The target is a DUF4430 domain-containing protein from Gracilibacillus, and the sequence used here may be just one domain of it. The binder is a nanobody that sits where the target's strands meet several loops, on a mixture of hydrophobic, polar and acidic residues. Every structure and outcome below is computed, so each verdict reflects a modelled interface and not an experiment.

Target sequence: MDWLKRLSVITVLLLGLAACGNPDTTNQSENSDSANEAVEEVTISLTITDQTTDTVIGDEEYTVEEGTDLLTVIEENYDQVEVTDDGFLTSIEGHQQDVDNNIYWLYQVNGEDGTVGMAEYEAREQDKISINLQSLE

Starting nanobody: DVQLVESGGGLVQPGGSLRLSCAASESGVRIFNVAWYRQGPGEQRELVAVILGENNTNYADSVKGRFTISRDNAKNMVYLLMSNLRPEDTAVYYCNRPRREPWGQGTQVTVSS

In silico complex, binder last:
């Protein structure tokens, strides 16, 4: 599901549509560079692990727009993502936190614990992010 | 790295209250996820309470309803308010980022009947 979802997005967009826009302006020649103040992108490494079952849920690189927060990266690339109203991640692909046993989703960036919530952490170029379901006991 | 320092321990009678404090050792370092652990005489260290981010809290069954963990973002502090204390709460209390080594010196709480 998640795998296909990511691939499907690409395919569908390509058929886009002649949207008619028209085009003329075909970027044609302008070679190159006719107007290119696009948003910059960054590449990050994201490893998602359920440490209570030693299961790797994902271990991929992603290219995202600069300023994209970590929670959005997760929600766009994984299925069954559940989040509280306050922005706390509770489940990814059926791997759910277990409050009664103090098992929670936590994250590190470049080996350091996050200092803000996942919805507030903006990805930066070459970040190595690990997200782990882990016991706090 | 963040270093957290415990304070506020002391001697108290059963049924009394005490508030422990957890602070970063240097200014400018935000305390975010914090857990309180305790280790009683001859016992293993156990998780007592946790606050994840702003308000996601949980407690060990043995203290639920008696202890309250909270944070004051303006002071960059986390507190453990312990009420209705019992002799079994006698322990060295530690605050730390969850499961991070090394542990600090802790603060002693002694509940003496």
């Amino acid at each position: 599901m998640d795998w296909l979802k990511r691939l499907s997005v690409i395919t569908v967009l390509l058929l886009g549509l002649a949207a008619c826009g028209n085009p003329d302006t075909t970027n044609q020649s302008e070679n190159s560079d006719s107007a290119n103040e696009a948003v910059e992108e960054v590449t990050i490494s994201l490893t998602i692990t359920d440490q209570t079952t030693d299961t790797v849920i994902g271990d991929e690189e992603y290219t995202v727009e600069e300023g994209t927060d970590l929670l959005t990266v997760i929600e766009e690339n994984y299925d069954q993502v559940e989040v509280t109203d306050d922005g706390f991640l509770t489940s990814i692909e059926g791997h759910q936190q277990d409050v009664d046993n103090n098992i929670y989703w936590l994250y590190q960036v470049n080996g350091e614990d996050g200092t803000v919530g996942m919805a507030e952490y903006e990805a930066r170029e070459q970040d190595k992010i690990s997200i782990n379901l882990q016991s706090l006991e | 790295d963040v270093q957290l320092v415990e304070s506020g321990g002391g001697l108290v009678q059963p049924g009394g209250s005490l508030r422990l404090s957890c602070a970063a050792s240097e200014s400018g370092v935000r305390i975010f996820n914090v857990a309180w652990y305790r280790q009683g005489p001859g016992e293993q260290r156990e998780l007592v309470a946790v606050i994840l981010g702003e308000n996601n809290t949980n407690y060990a069954d043995s203290v639920k309803g008696r202890f309250t963990i909270s944070r004051d973002n303006a002071k960059n502090m986390v507190y453990l308010l312990m009420s209705n204390l019992r002799p079994e709460d006698t322990a060295v209390y530690y605050c730390n980022r969850p499961r991070r080594e090394p542990w600090g010196q802790g603060t002693q709480v002694t509940v003496s009947s």

Residues are numbered sequentially along each chain, not by an antibody scheme. Mutations are always in the nanobody, and each variant is compared with the template, the best design so far.

Asn55His+Asn56Ile is predicted to be helpful and becomes the template. In CDR2, position 55 only grazes target Asp86 before and after, while position 56 keeps its contact with target Phe88. Isoleucine plausibly suits that aromatic ring better than a polar amide does, though the two mutations cannot be separated.

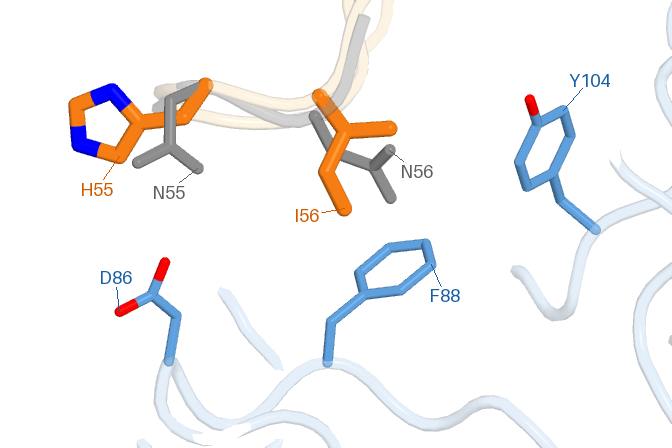
Asn55His+Asn56Ile beside target Asp86, Phe88 and Tyr104, with old side chains gray, new ones orange and target residues blue. Only one of the repeated predictions is pictured each time, with dashes for its possible hydrogen bonds; the text follows the consensus of the predictions, so the two can differ.

With Phe32Leu+Asn33Leu, predicted binding is much weaker. In CDR1, Phe32 lies across target Thr115, Val116 and Gly117, whereas leucine trades Gly117 for Phe88. Leu33 gains hydrophobic contacts with target Leu106 and Leu136, but the nanobody's Arg30 and Tyr37 lose their hydrogen bonds to the target backbone, which may outweigh that gain.

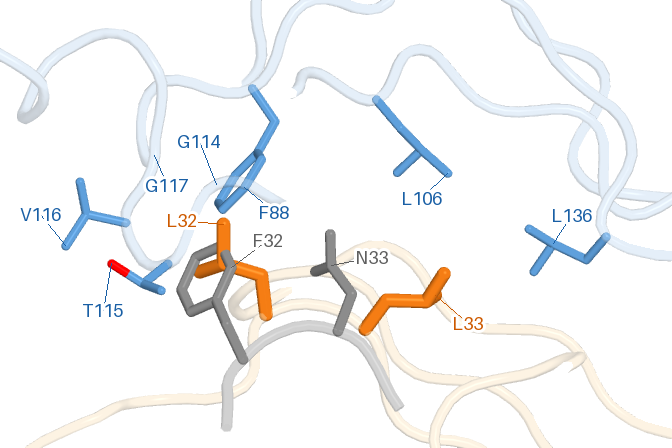
Phe32Leu+Asn33Leu with target Phe88, Leu106, Thr115 to Gly117 and Leu136.

Val29Glu+Arg99Met gives stronger predicted binding and is carried forward. Position 29 has no lasting target contact in either form. In CDR3, methionine rests against target Leu136 and Glu137 as arginine did, minus a hydrogen bond to the Glu137 backbone. A flexible nonpolar chain may suit this spot, but the contacts do not clearly explain the gain.

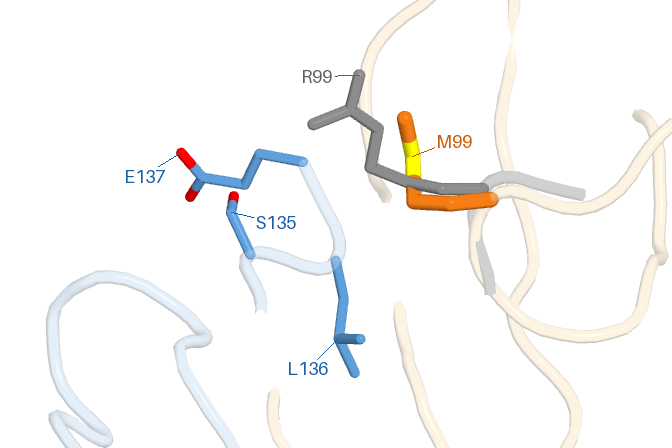
Arg99Met near target Ser135, Leu136 and Glu137.

Arg30Lys+Leu52Phe is predicted to be harmful. Lysine preserves the hydrogen bond to the backbone of target Thr115, and phenylalanine meets the same target residues as leucine: Phe88, Tyr104, Leu106 and Leu136. Framework Leu47 loses touch with target Leu136, so the larger ring may disturb the fit nearby.

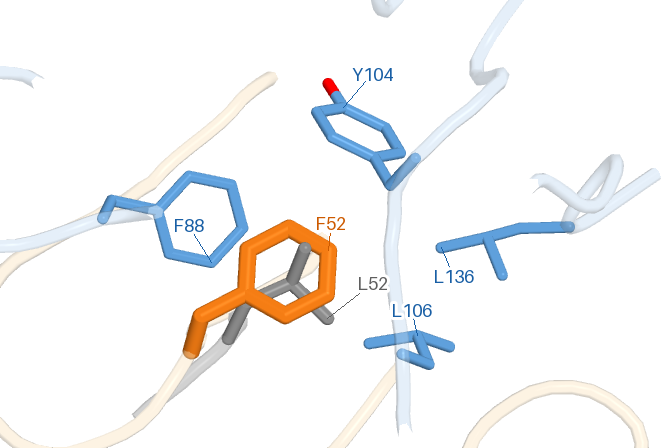
Leu52Phe among target Phe88, Tyr104, Leu106 and Leu136.

Predicted binding is far weaker for Val50Glu+Arg97Tyr+Arg100His. Both arginines form salt bridges with target Asp113 in this template, and the variant removes them while placing an acid near target Leu136. It cannot be positioned reliably on the target, so its own contacts are unknown.

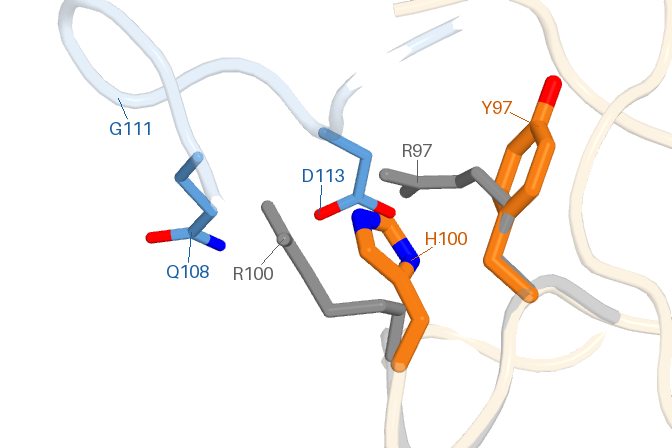
Arg97Tyr and Arg100His, laid onto the earlier design's pose, with target Gln108, Gly111 and Asp113.

Val34Ala+Thr57Ile+Glu101Gly is predicted to be helpful and becomes the new template. None of these positions holds a steady target contact before or after, so the effect is presumably indirect. In CDR2, His55 now reaches target Phe88 and Ile56 reaches Tyr104, while Leu52 leaves Phe88 and Leu136. In CDR3, Met99 moves from target Leu136 to Gln108, and Arg100 now bonds to the backbone of Leu136 and Glu137 in place of its salt bridge.

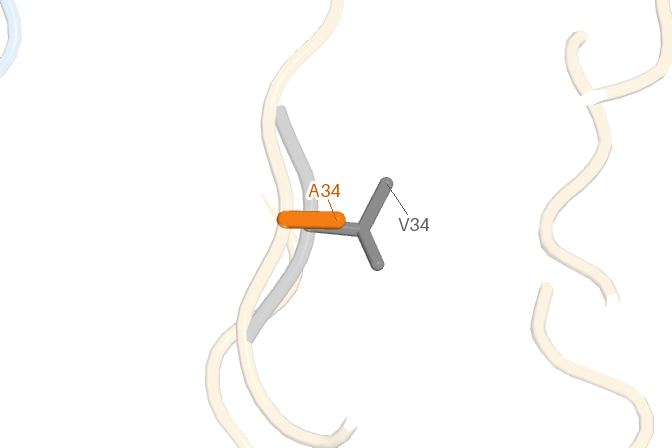
Val34Ala, with no target residue close enough to be drawn.

Leu52Gln+Pro98Phe+Arg100Asn is predicted to be very harmful. Gln52 gains a hydrogen bond to target Gln97 but gives up Leu106, Phe98 loses proline's contact with target Asp113, and Asn100 lacks arginine's backbone bonds. The nanobody shifts, and its Arg30 and Phe32 both lose target Thr115.

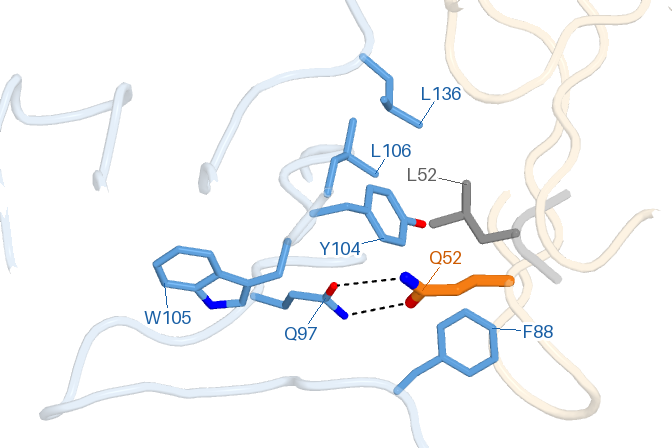
Leu52Gln with target Phe88, Gln97, Tyr104 and Leu106.

For Phe32Val+His55Leu, predicted binding is much weaker. Valine touches only target Thr115 of the stretch that phenylalanine covers. Leu55 stays against target Asp86 and Phe88, but its side chain cannot make the hydrogen bond that His55 now offers Asp86. Arg100 regains a salt bridge with target Asp113, evidently without compensating.

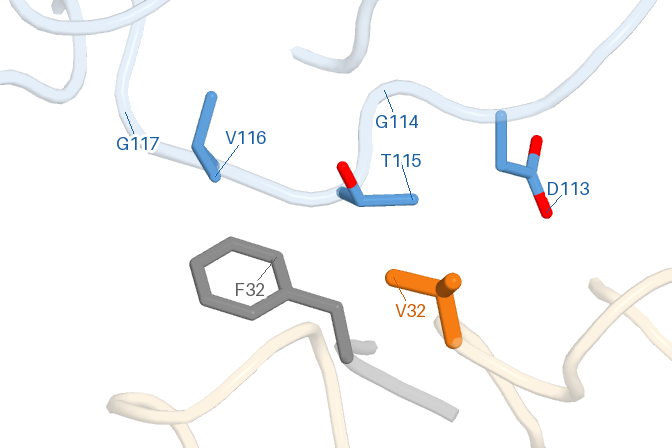
Phe32Val beside the target loop from Asp113 to Gly117.

Arg30Gly+Phe32Glu+Pro98Thr also weakens predicted binding greatly. Gly30 loses the hydrogen bond to target Thr115, and Glu32 keeps only target Val116. Thr98 merely brushes target Leu106 and Leu136, where proline fits closely. Polar groups probably make poor substitutes for these two rings.

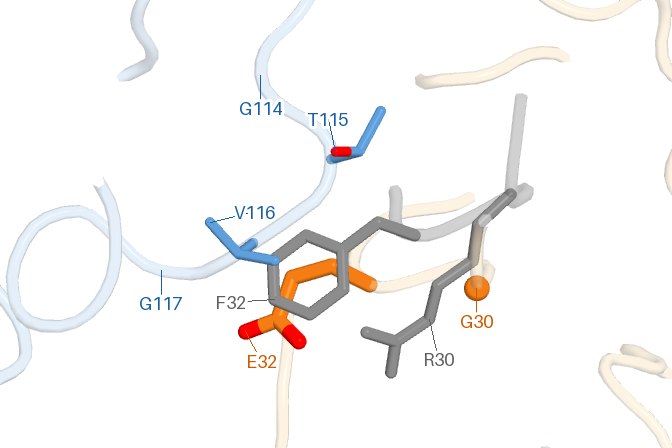
Arg30Gly and Phe32Glu next to target Gly114 to Gly117.

Glu29Ala+Asn58Gly is predicted to be harmful. Position 29 remains away from the target. The amide of CDR2's Asn58 can both donate and accept hydrogen bonds, and it links to target Asn102, Tyr104 and the Val99 backbone. Glycine loses this whole network, the likeliest cause of the decline.

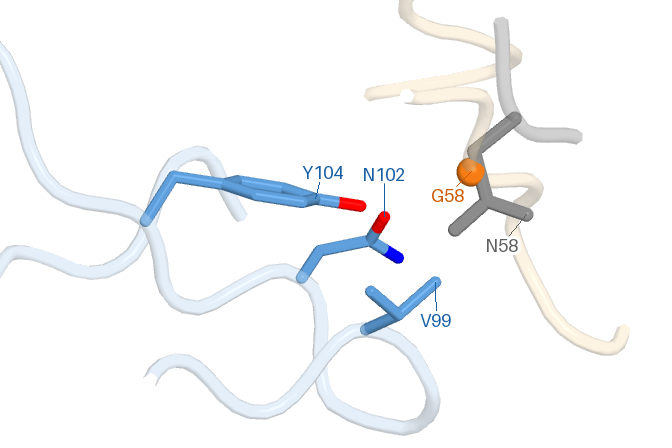
Asn58Gly facing target Val99, Asn102 and Tyr104.

Phe32Val+Val50Phe leaves predicted binding far weaker. Val32 touches target Asp113 and Thr115 but again misses Val116 and Gly117. Phe50 adds target Asn102 and Tyr104 to valine's contact with Leu136, yet its neighbors lose hydrogen bonds: His55 to target Asp86, and Asn58 to target Val99. Extra bulk need not mean a better fit.

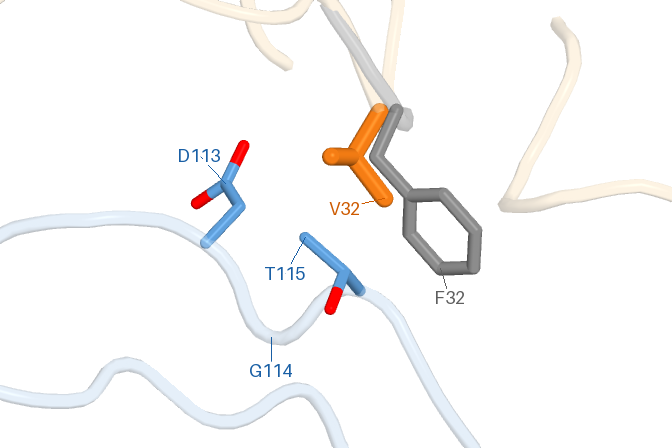
Phe32Val with target Asp113 to Thr115, the old binder laid onto the new pose.

Val50Ala+Arg97Lys+Arg100Lys is predicted to be very harmful, although it preserves charge. Alanine hardly reaches target Leu136, and Lys97, like the arginine, only skirts target Asp113. Lys100 bonds to the backbone of target Glu137 but no longer Leu136, perhaps because it lacks arginine's broad, forked tip. Framework Leu47 loses target Leu136 too.

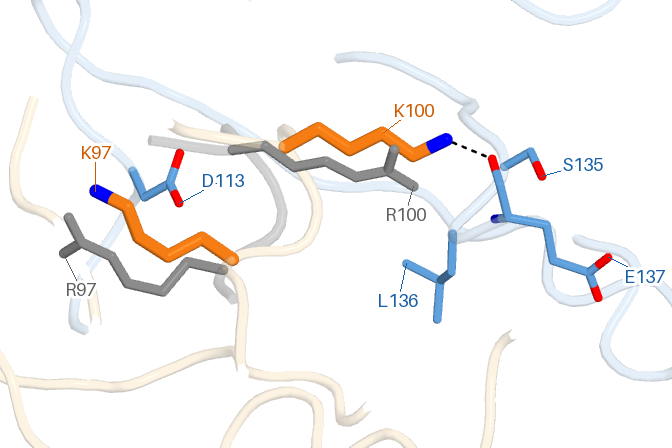
Arg97Lys and Arg100Lys with target Asp113, Leu136 and Glu137.

With Glu54Pro+His55Gly, predicted binding is weaker. Proline gains a contact with target Phe88, where glutamate has no steady partner. Glycine, however, gives up histidine's hydrogen bond to target Asp86 and its close fit against Asp86 and Phe88, which seems the greater loss.

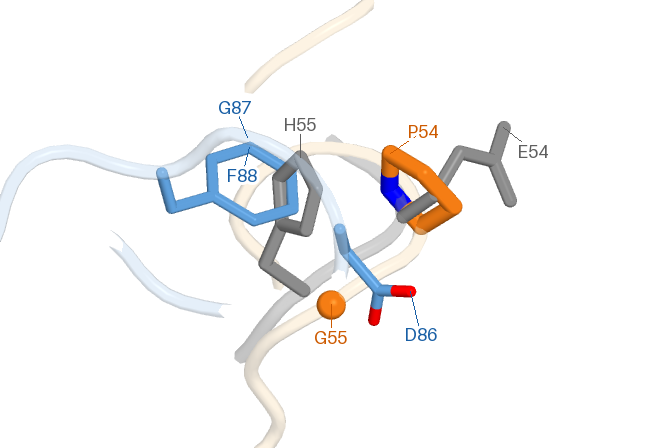
Glu54Pro+His55Gly by target Asp86, Gly87 and Phe88.

Glu29Arg+Asn33Thr+Pro98Asn is predicted to do considerable harm. Arg29 and Thr33 make only glancing contact with the target. Asn98 hydrogen-bonds to target Asp113 but abandons Leu106 and Leu136, and both Arg30 and His55 lose their hydrogen bonds. One new polar link appears not to replace proline's nonpolar contacts.

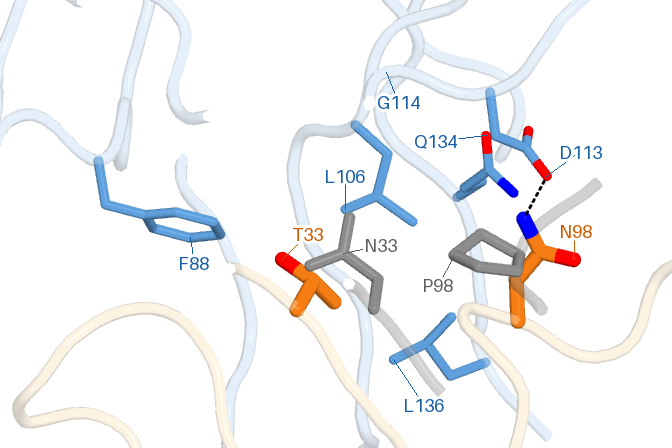
Asn33Thr and Pro98Asn with target Leu106, Asp113, Gly114 and Leu136.

Predicted binding is much weaker with Glu29Val+Arg97Leu+Pro98Val. Val29 stays clear of the target, Leu97 settles against target Thr115, and Val98 keeps target Leu106 and Leu136 but not Asp113. The nanobody moves, and Arg30 and Tyr37 lose their bonds to the target backbone. Proline may therefore shape CDR3 as well as supply a greasy surface.

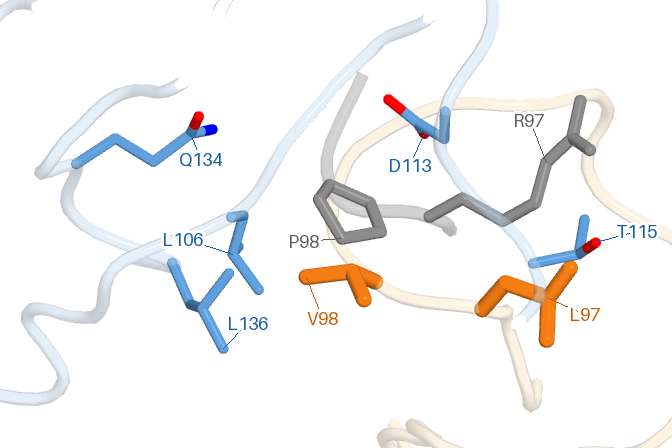
Arg97Leu and Pro98Val with target Leu106, Asp113, Thr115 and Leu136.

Arg30Tyr+Phe32Met is predicted to be very harmful. Tyrosine fails to keep the hydrogen bond to target Thr115, and methionine covers Thr115 and Val116 but not Gly117. Glycine leaves the backbone exposed, and a flat ring may lie against it better than a flexible chain can.

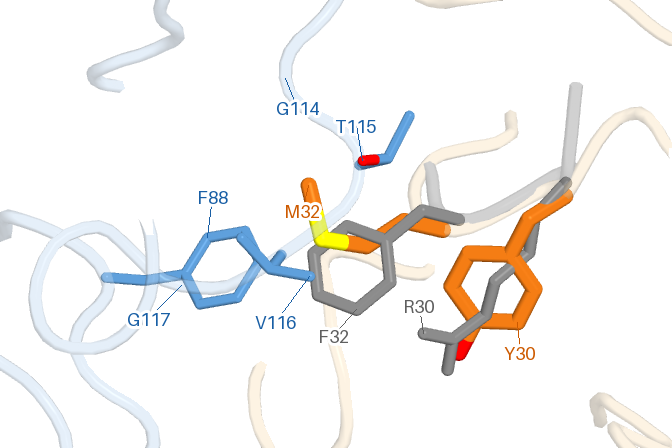
Arg30Tyr+Phe32Met near target Phe88 and Gly114 to Gly117.

Glu29Asn+Phe32Ile+Asn33Ser gives weaker predicted binding. Positions 29 and 33 contribute little contact, and isoleucine, like leucine earlier, exchanges target Gly117 for Phe88. Arg30 swaps its bond to target Thr115 for a salt bridge with target Glu120. That might soften the loss relative to the other Phe32 variants, though Tyr37 and His55 also lose hydrogen bonds.

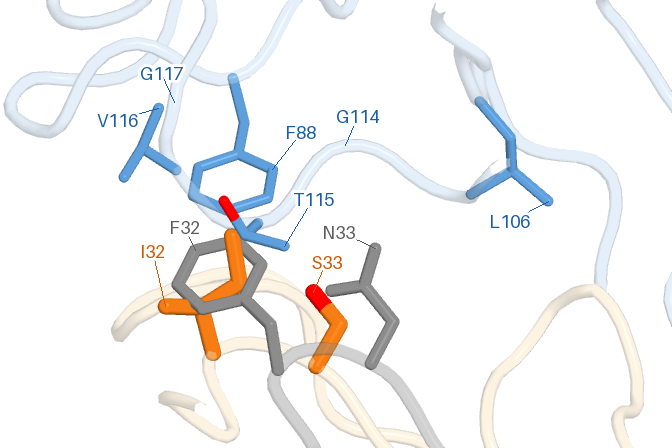
Phe32Ile and Asn33Ser with target Phe88, Leu106 and Thr115 to Gly117.

Leu52Gln+Arg97Ser+Arg100Ser makes predicted binding far weaker. Gln52 again bonds to target Gln97, this time leaving both Tyr104 and Leu106. Ser97 makes only faint contact, and Ser100 bonds to target Asp113 in place of the Leu136 and Glu137 backbone. Arg30 and Tyr37 lose their backbone bonds as well, so the new polar contacts come at a wide cost.

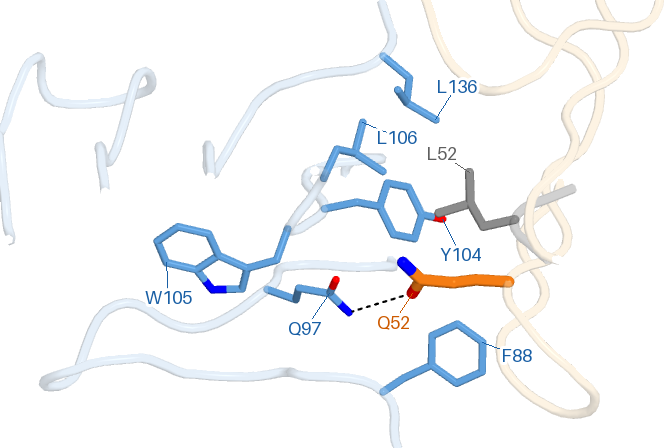
Leu52Gln with target Phe88, Gln97, Tyr104 and Leu106.

The best design overall carries Val29Glu+Val34Ala+Asn55His+Asn56Ile+Thr57Ile+Arg99Met+Glu101Gly. Its predicted binding is much stronger than that of the starting nanobody, and its interface is modelled with confidence.

Final nanobody: DVQLVESGGGLVQPGGSLRLSCAASESGERIFNAAWYRQGPGEQRELVAVILGEHIINYADSVKGRFTISRDNAKNMVYLLMSNLRPEDTAVYYCNRPMRGPWGQGTQVTVSS

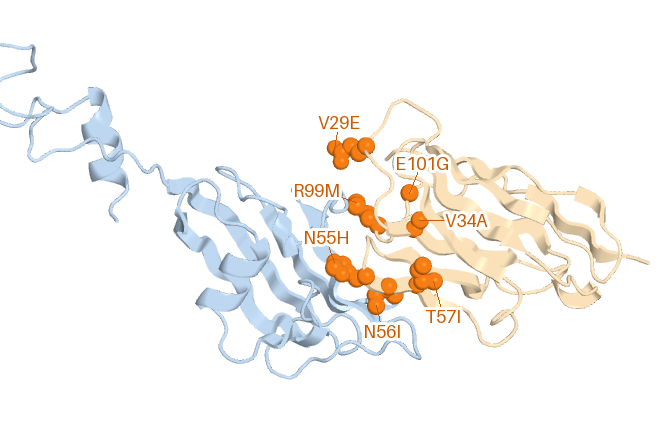
The whole final complex, with the target pale blue, the nanobody pale orange and side chains that differ from the start as orange spheres.

Because every variant combines mutations, the preference at any one position is an inference. In CDR1, the predictions favor the aromatic Phe32 across target Thr115 to Gly117, with a long hydrogen-bond donor such as Arg30 reaching the Thr115 backbone. In CDR2, they favor medium-sized hydrophobic side chains, Val50, Leu52 and Ile56, over the patch formed by target Phe88, Tyr104, Leu106 and Leu136. Beside these sit well-placed polar groups: His55 for target Asp86, and Asn58 for target Val99, Asn102 and Tyr104.

In CDR3, the predictions favor the rigid Pro98 against target Leu106, Asp113 and Leu136, the flexible Met99 near target Gln108, and Arg100 bonding to the backbone of target Leu136 and Glu137. Framework Tyr37 and Leu47 hold that same end of the target. The predictions disfavor replacing the rings at 32 and 98, stripping the side chains from 55 or 58, changing size or polarity at 50 and 52, and exchanging the CDR3 arginines, even for lysine. Above all, they disfavor new contacts gained at the expense of the existing hydrogen bonds to the target's backbone.